The starting design is a 78-residue helical minibinder that lays its second and third helices against a bacterial RNase H type-1 domain-containing protein. Every structure and every verdict on binding here comes from computation, and none from measurement.

Target sequence: MNFIIYTDGASRGNPGQSACGIVIQSPDGVIWVQDGKYLGITTNNVAEYHAVLWACQRLISDFTKHLPTSVEFRLDSLLLASQLSGKYKVKNANLQVLHQQIKELEKNLGQVTYNYTPRANNFLADKMANMVLDKQLSA

Starting design: SEKTIEELLDEAERVARNPRTERHDIMDVAIDIYLRIKSDPSYKHFLRDLREVVQIAQRDKREAIRRLERLLERMRAQ

Here is the predicted structure of the unmutated complex.
């Protein structure tokens, strides 16, 4: 099965209260998963890496009989897309841990690519992250 | 080889009746049916309901099962 995945990390302050959002869809535009997850206090880049990691975990847990043949990640951070594509070295220790966890899970996902997408195309993932933050911070 | 629509409906009914069914089991059978019928014009009006079952299964397993069962009855009646 082929997937297109939008991911976003949101943070209120950097560091600050953070969440991630994911949208897992097929190439024909069908959305299978749209969700958000509270992360606690962290940075924007850590939150964005957590979004990618969580999407990999959801692919493995929620599509047990529809394992990926290909996965295209779409991120609104060119730096993170380049790091995950292997074009730039990851020097931050916290990001290195997450990067390694993502690369391990990639082994189950077939062909994986990471592409930059403009923020306007990432609206739903951003919405999922911010909905979780709004709920968490209003409680 | 690909499973028939009838085989997929039978699998989905077994999933719906199984008390150990998890949300991913519901998602898997709904996606199987969706992928089998998505290009068939005679089943086009079920596609939205199948997508909704997948979405609801992630939040409310019992509601998803109830919707799946009603959807399967409609599909067999066609």
């Amino acid at each position: 099965m082929n997937f297109i995945i939008y991911t976003d990390g949101a943070s209120r302050g950097n560091p600050g209260q953070s969440a991630c959002g994911i949208v897992i869809q097929s190439p024909d535009g069908v959305i299978w998963v749209q969700d958000g997850k509270y992360l606690g206090i962290t940075t924007n880049n850590v939150a964005e890496y957590h979004a990618v990691l969580w999407a990999c975990q959801r692919l493995i847990s929620d599509f047990t009989k529809h394992l990926p043949t290909s996965v295209e990640f779409r991120l609104d951070s060119l730096l993170l897309a380049s790091q995950l594509s292997g074009k730039y070295k990851v020097k931050n220790a916290n990001l290195q841990v997450l990067h390694q966890q993502i690369k391990e899970l990639e082994k189950n996902l077939g062909q994986v690519t990471y592409n930059y997408t403009p923020r306007a195309n990432n609206f739903l993932a951003d919405k999922m992250a911010n909905m979780v933050l709004d709920k968490q911070l209003s409680a | 080889s690909e499973k028939t629509i009838e085989e997929l409906l039978d699998e989905a009914e077994r999933v719906a009746r199984n008390p150990r069914t998890e949300r991913h089991d519901i998602m898997d059978v709904a996606i199987d049916i969706y992928l089998r019928i998505k290009s068939d014009p005679s089943y086009k009006h079920f596609l939205r309901d199948l997508r909704e079952v997948v979405q609801i299964a992630q939040r409310d397993k019992r509601e998803a099962i109830r919707r799946l069962e009603r959807l399967l009855e409609r599909m067999r009646a066609q």

On the binder's second helix, Ile31 settles among the target's Met1, Trp32, Phe63 and His66, while nearby aspartates hydrogen-bond to the target loop bearing Thr64 and His66. The third helix follows the target strand around Trp32, offering glutamine side chains to its backbone.

## Step 1: Y34H

The binder's Tyr34, on the second helix, rests against the target's Val30 and Trp32. In predicted binding, the Y34H variant outperforms the starting design and becomes the running best.

Histidine keeps the same partners. A smaller ring evidently suffices, though the contacts do not explain the gain.

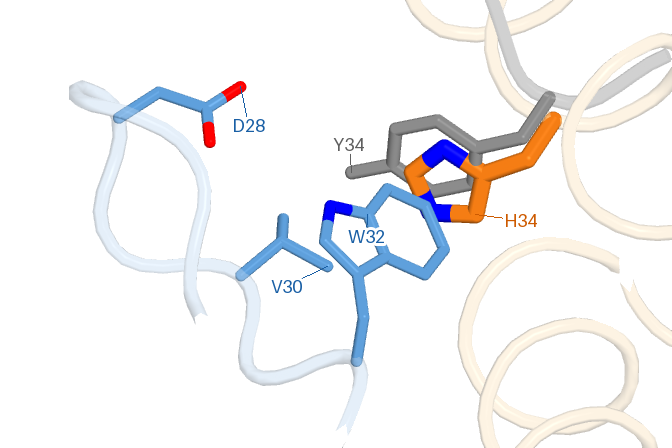
Y34H beside target Asp28, Val30 and Trp32, with the old side chain gray, the new one orange and target residues blue. Each close-up shows one of several predicted models, with close polar atoms joined by dashes; the discussion ignores those that don't recur across predictions.

## Step 2: D32G+Q58E

The binder's Asp32 hydrogen-bonds to target His66, and its third-helix Gln58 bonds to target Arg58 and the Trp32 backbone. With D32G+Q58E, predicted binding gets far worse, and both swaps are dropped.

No reliable pose emerges. Glycine removes a bonding side chain, and glutamate cannot donate hydrogen bonds as glutamine does, so either could be responsible.

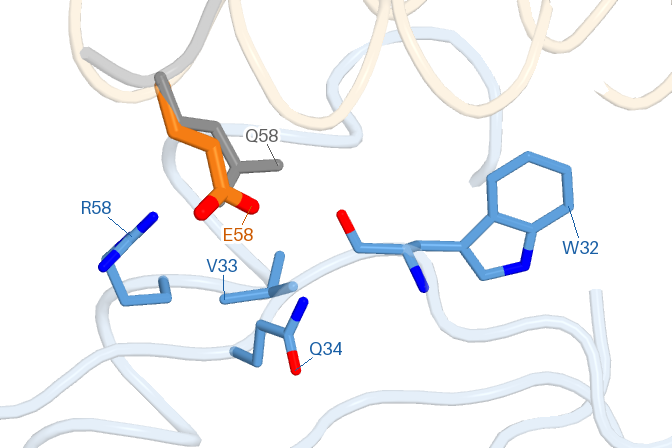
Q58E laid onto the earlier design's pose, near target Trp32, Val33, Gln34 and Arg58.

## Step 3: D28G+R51Q

The binder's second-helix Asp28 bonds to target Thr64 and lies against Lys65 and His66, while its third-helix Arg51 touches target Val30. D28G+R51Q is predicted to leave the binder holding the target more tightly, and both swaps carry forward.

Gly28 makes a backbone hydrogen bond to target His66, and Gln51 bonds to the backbone of target Ile31. The binder's Met27 shifts from target Asp62 to Trp32 and Phe63. Glycine may let the helix sit closer, but neither swap can be credited alone.

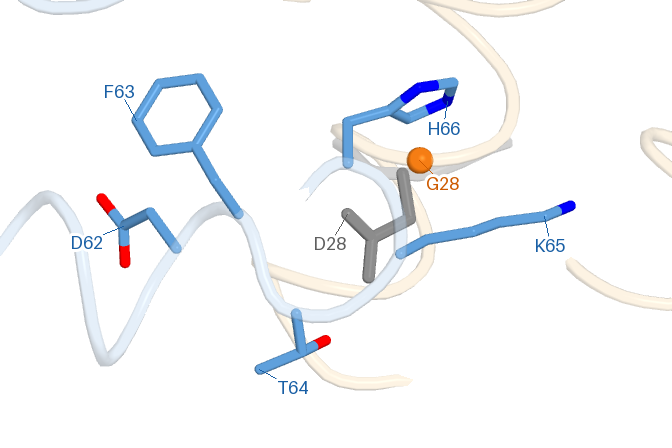
D28G beside the target stretch from Asp62 to His66.

## Step 4: E11A+I31Y

The binder's first-helix Glu11 now forms a salt bridge with target Lys65, and its Ile31 sits among target Met1, Trp32, Phe63 and His66. The E11A+I31Y variant's modelled binding underperforms the running best.

Ala11 has no lasting contact, and Tyr31 reaches target Phe3 while leaving Phe63 and His66. The ring may be too large for the hollow, though the lost charge pair could also matter.

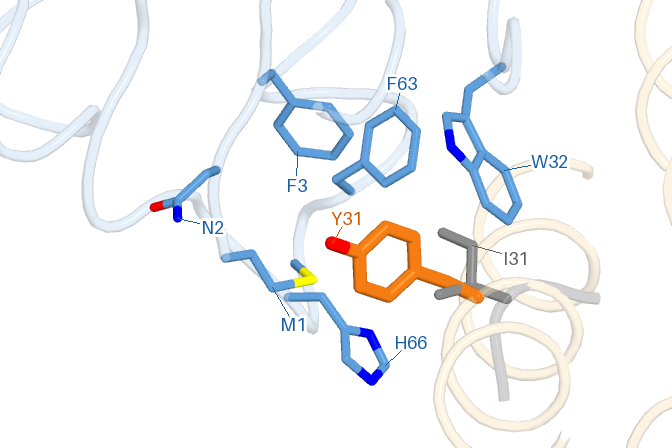
I31Y among target Met1, Phe3, Trp32, Phe63 and His66.

## Step 5: G28K

The binder's Gly28 meets target His66 through a backbone hydrogen bond. When it comes to G28K, computed binding gets much worse.

Lysine lies along target Lys65 and His66, while the binder's His24 loses target Thr64 and its Met27 loses target Trp32. A long side chain probably props the helix away from the loop, and the neighboring positive charges may add repulsion.

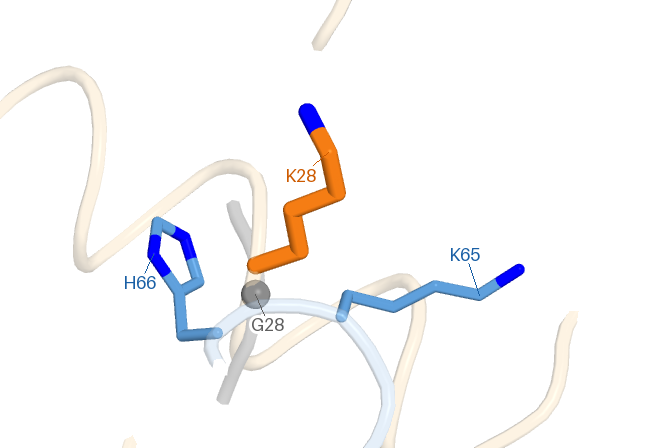
G28K next to target Lys65 and His66.

## Step 6: R23Y+G28D

The binder's Arg23, early in the second helix, pairs with target Asp62 close to the like-charged target Arg58, and its Gly28 bonds to target His66. R23Y+G28D is expected to leave the binder attached less tightly.

Tyr23 leans on target Asp62 without a salt bridge, and the restored aspartate bonds to target Thr64 and the Lys65 backbone. These bonds apparently fail to repay the lost charge or the added bulk.

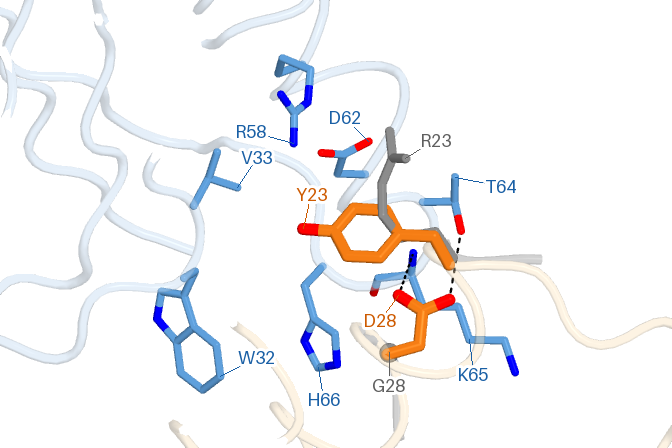
G28D and R23Y with target Arg58, Asp62, Thr64, Lys65 and His66.

## Step 7: D32Q+Q51K

The binder's Asp32 bonds to target His66, and its Gln51 to the backbone of target Ile31. The D32Q+Q51K variant's predicted binding falls far short of the running best.

Gln32 keeps its hydrogen bond, but Lys51 only grazes the target, and the binder's Gly28 and Ile31 both lose their hold on target His66. The cause may be the missing backbone bond at position 51, the missing negative charge at 32, or both.

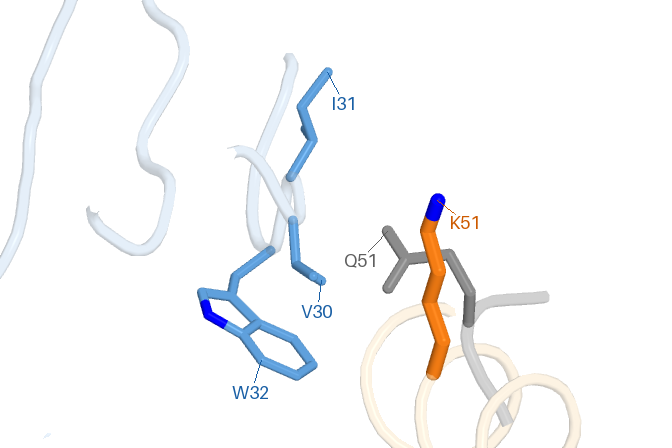
Q51K near target Val30, Ile31 and Trp32.

## Step 8: Q55L

On the third helix, the binder's Gln55 hydrogen-bonds to the target's Gln34 and Ile31 backbone. With Q55L, modelled binding gets far better, and the swap joins the running best.

Leucine gives up those bonds and nestles against target Ile31, Trp32 and Val33. Covering this hydrophobic stretch is probably worth more than polar bonds for which water competes.

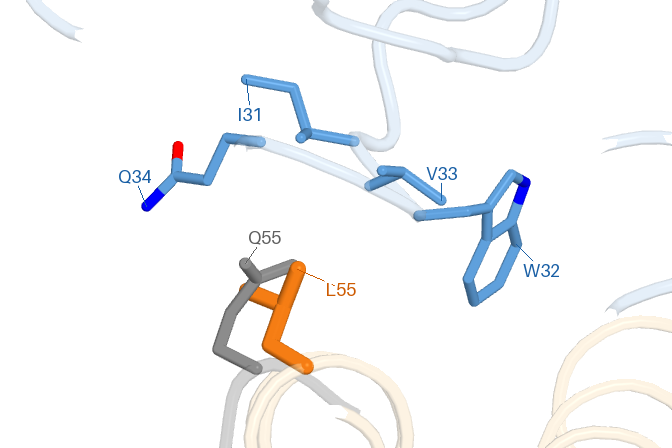
Q55L against target Ile31, Trp32, Val33 and Gln34.

## Step 9: Q58H

The binder's Gln58 links the target's Trp32 backbone and Arg58 through hydrogen bonds. By prediction, Q58H leaves the binder gripping less tightly.

Histidine bonds to target Arg58 and Asp62 but lets go of the strand. This suggests that the backbone bond is more valuable than added contact with the target helix.

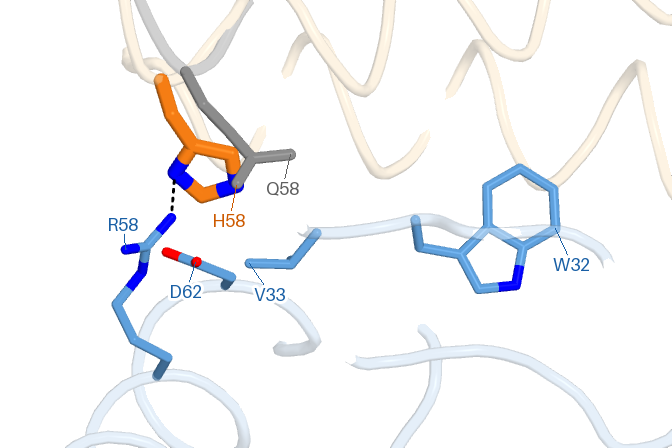
Q58H with target Trp32, Val33, Arg58 and Asp62.

## Step 10: G28D+I31Q

The binder's Gly28 now just brushes target Lys65 and His66, while its Ile31 fills the hollow beside target Trp32 and Phe63. In computed binding, the G28D+I31Q variant underperforms the running best.

Both new residues hydrogen-bond to the target loop, and glutamine keeps isoleucine's neighbors. Elsewhere, binder Lys38 loses its salt bridge to target Asp28. Burying polar groups may cost more than the new bonds return, though the two swaps cannot be separated.

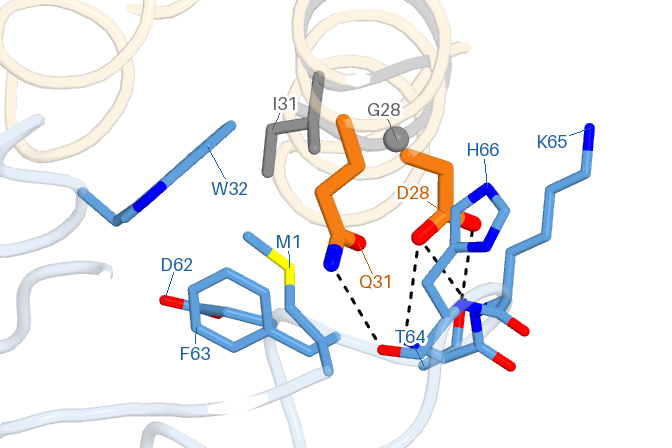
I31Q and G28D with target Met1, Trp32 and Asp62 through His66.

## Step 11: V54L

The binder's Val54, on the third helix, touches target Trp32. When it comes to V54L, predicted binding gets much worse.

Leucine still reaches the tryptophan, but binder Leu55 loses target Ile31 and Trp32, and binder Gln51 loses target Val30. One extra carbon seems enough to lever the helix off the strand.

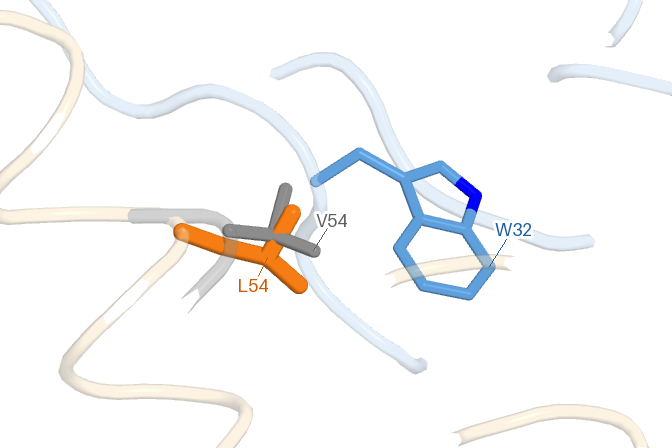
V54L beside target Trp32.

## Step 12: R23Y

The binder's Arg23 sits near target Arg58, a charge of the same sign. R23Y alone is expected to leave the binder bound far less tightly.

Tyrosine rests on target Asp62, while binder Leu55 and Gln58 lose their contacts with target Trp32. Arginine's attraction to Asp62, seen earlier as a salt bridge, may outweigh the repulsion, or the ring may disturb how the binder sits.

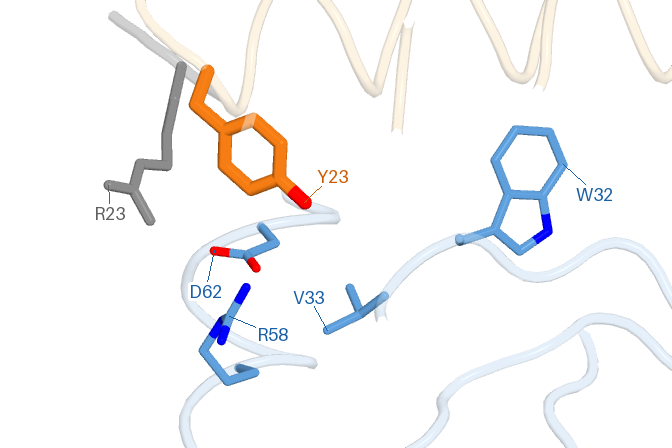
R23Y with target Trp32, Val33, Arg58 and Asp62.

## Step 13: R23Y+R59H

The same swap near target Arg58 now comes with one at the binder's third-helix Arg59, which has no lasting target contact. The R23Y+R59H variant's modelled binding underperforms the running best.

Tyr23 again meets target Asp62, and the same Trp32 contacts disappear. His59 may soften the loss, but its faint touch on target Asp35 hardly explains how.

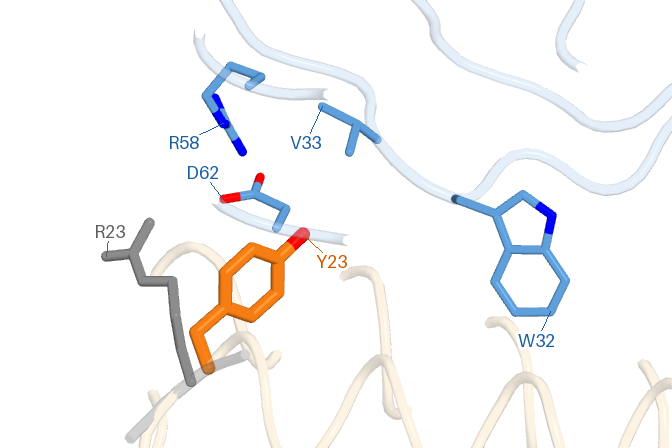
R23Y in the double variant, with target Trp32, Val33, Arg58 and Asp62.

## Step 14: G28I+I31L

The binder's Gly28 skims the target loop, and its Ile31 contacts target Met1, Trp32, Phe63 and His66. With G28I+I31L, computed binding gets far worse.

The variant cannot be placed on the target with confidence. Crowding at position 28 would agree with the lysine result, but leucine's different shape may contribute.

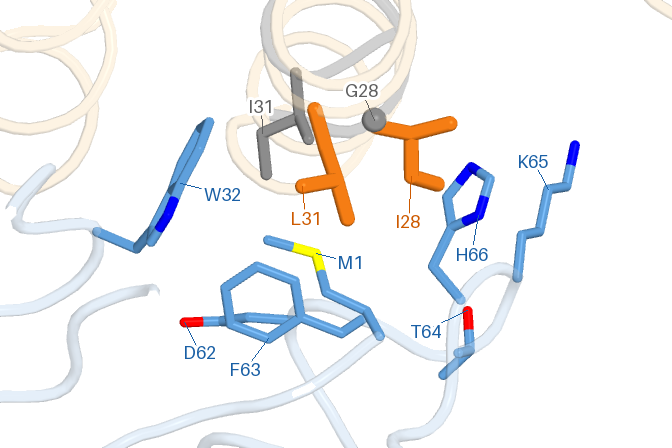
I31L and G28I with target Met1, Trp32 and Asp62 through His66.

## Step 15: S1M

Ser1, at the binder's amino terminus, has no settled partner on the target. S1M is predicted to leave the binder holding about as tightly, and the running best stands.

Methionine finds no partner either, which probably explains the indifference.

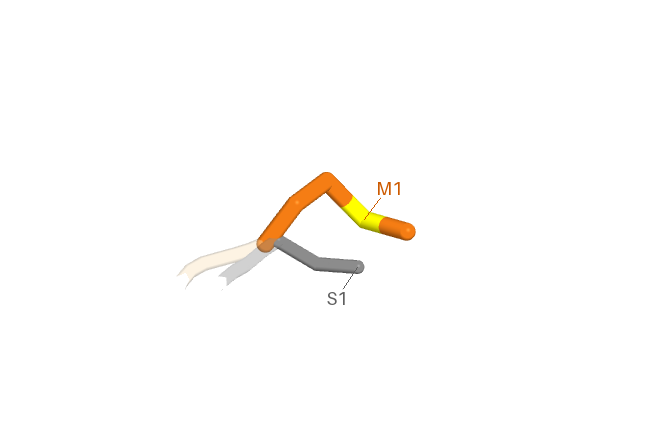
S1M, with no target residue near enough to draw.

## Step 16: Y43W

The binder's Tyr43, on the third helix, makes no persistent target contact. The Y43W variant's predicted binding parallels the running best, and the swap is not kept.

Tryptophan likewise stays clear of the target, so its larger ring seems to have nothing to grip.

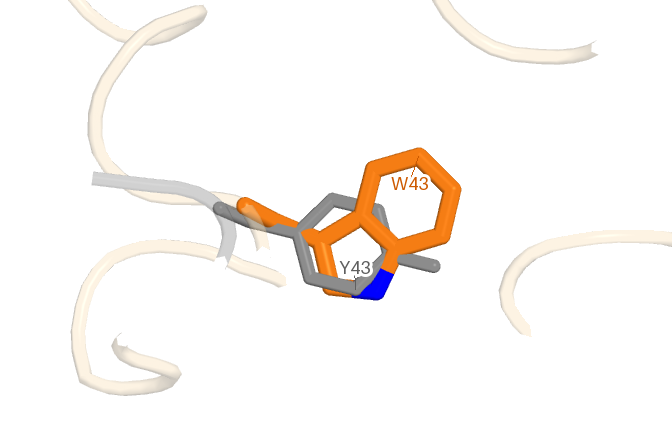
Y43W, with no target residue within drawing range.

## The resulting design

The overall best carries Y34H+D28G+R51Q+Q55L. It is predicted to bind far better than the start, with a confidently modelled interface.

Final sequence: SEKTIEELLDEAERVARNPRTERHDIMGVAIDIHLRIKSDPSYKHFLRDLQEVVLIAQRDKREAIRRLERLLERMRAQ

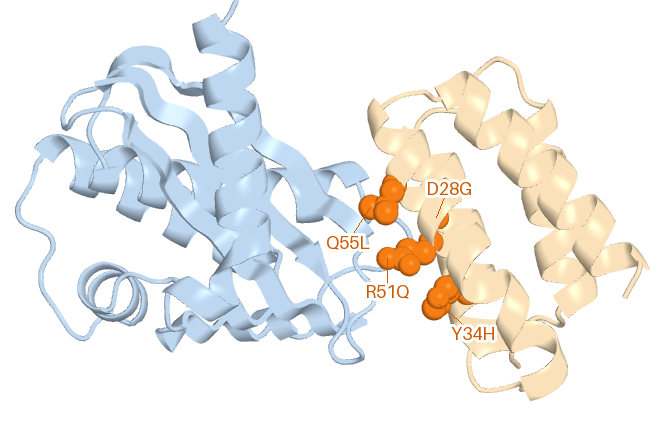
The whole final complex, with the target pale blue, the binder pale orange and side chains that differ from the start as orange spheres.

The predictions favor a closely fitted hydrophobic surface around target Trp32. On the binder, that means isoleucine at 31, a compact valine at 54 and leucine at 55, with histidine preferred to tyrosine at 34 and Met27 beside target Phe63. Around this core they favor binder glutamines at 51 and 58 that bond to the target backbone, binder Asp32 facing target Lys65 and His66, and binder Lys38 pairing with target Asp28. The evidence for binder positions 31, 32 and 51 comes only from paired swaps, and that for 27 and 38 from contacts alone.

The predictions also favor glycine at binder position 28, where the target loop passes close, and arginine at 23. They argue against bulk at 28 or 54, tyrosine at 23, histidine at 58, and probably polar or aromatic residues at 31. On this surface, an added hydrogen bond appears to count for less than keeping both helices seated against Trp32 and its neighbors.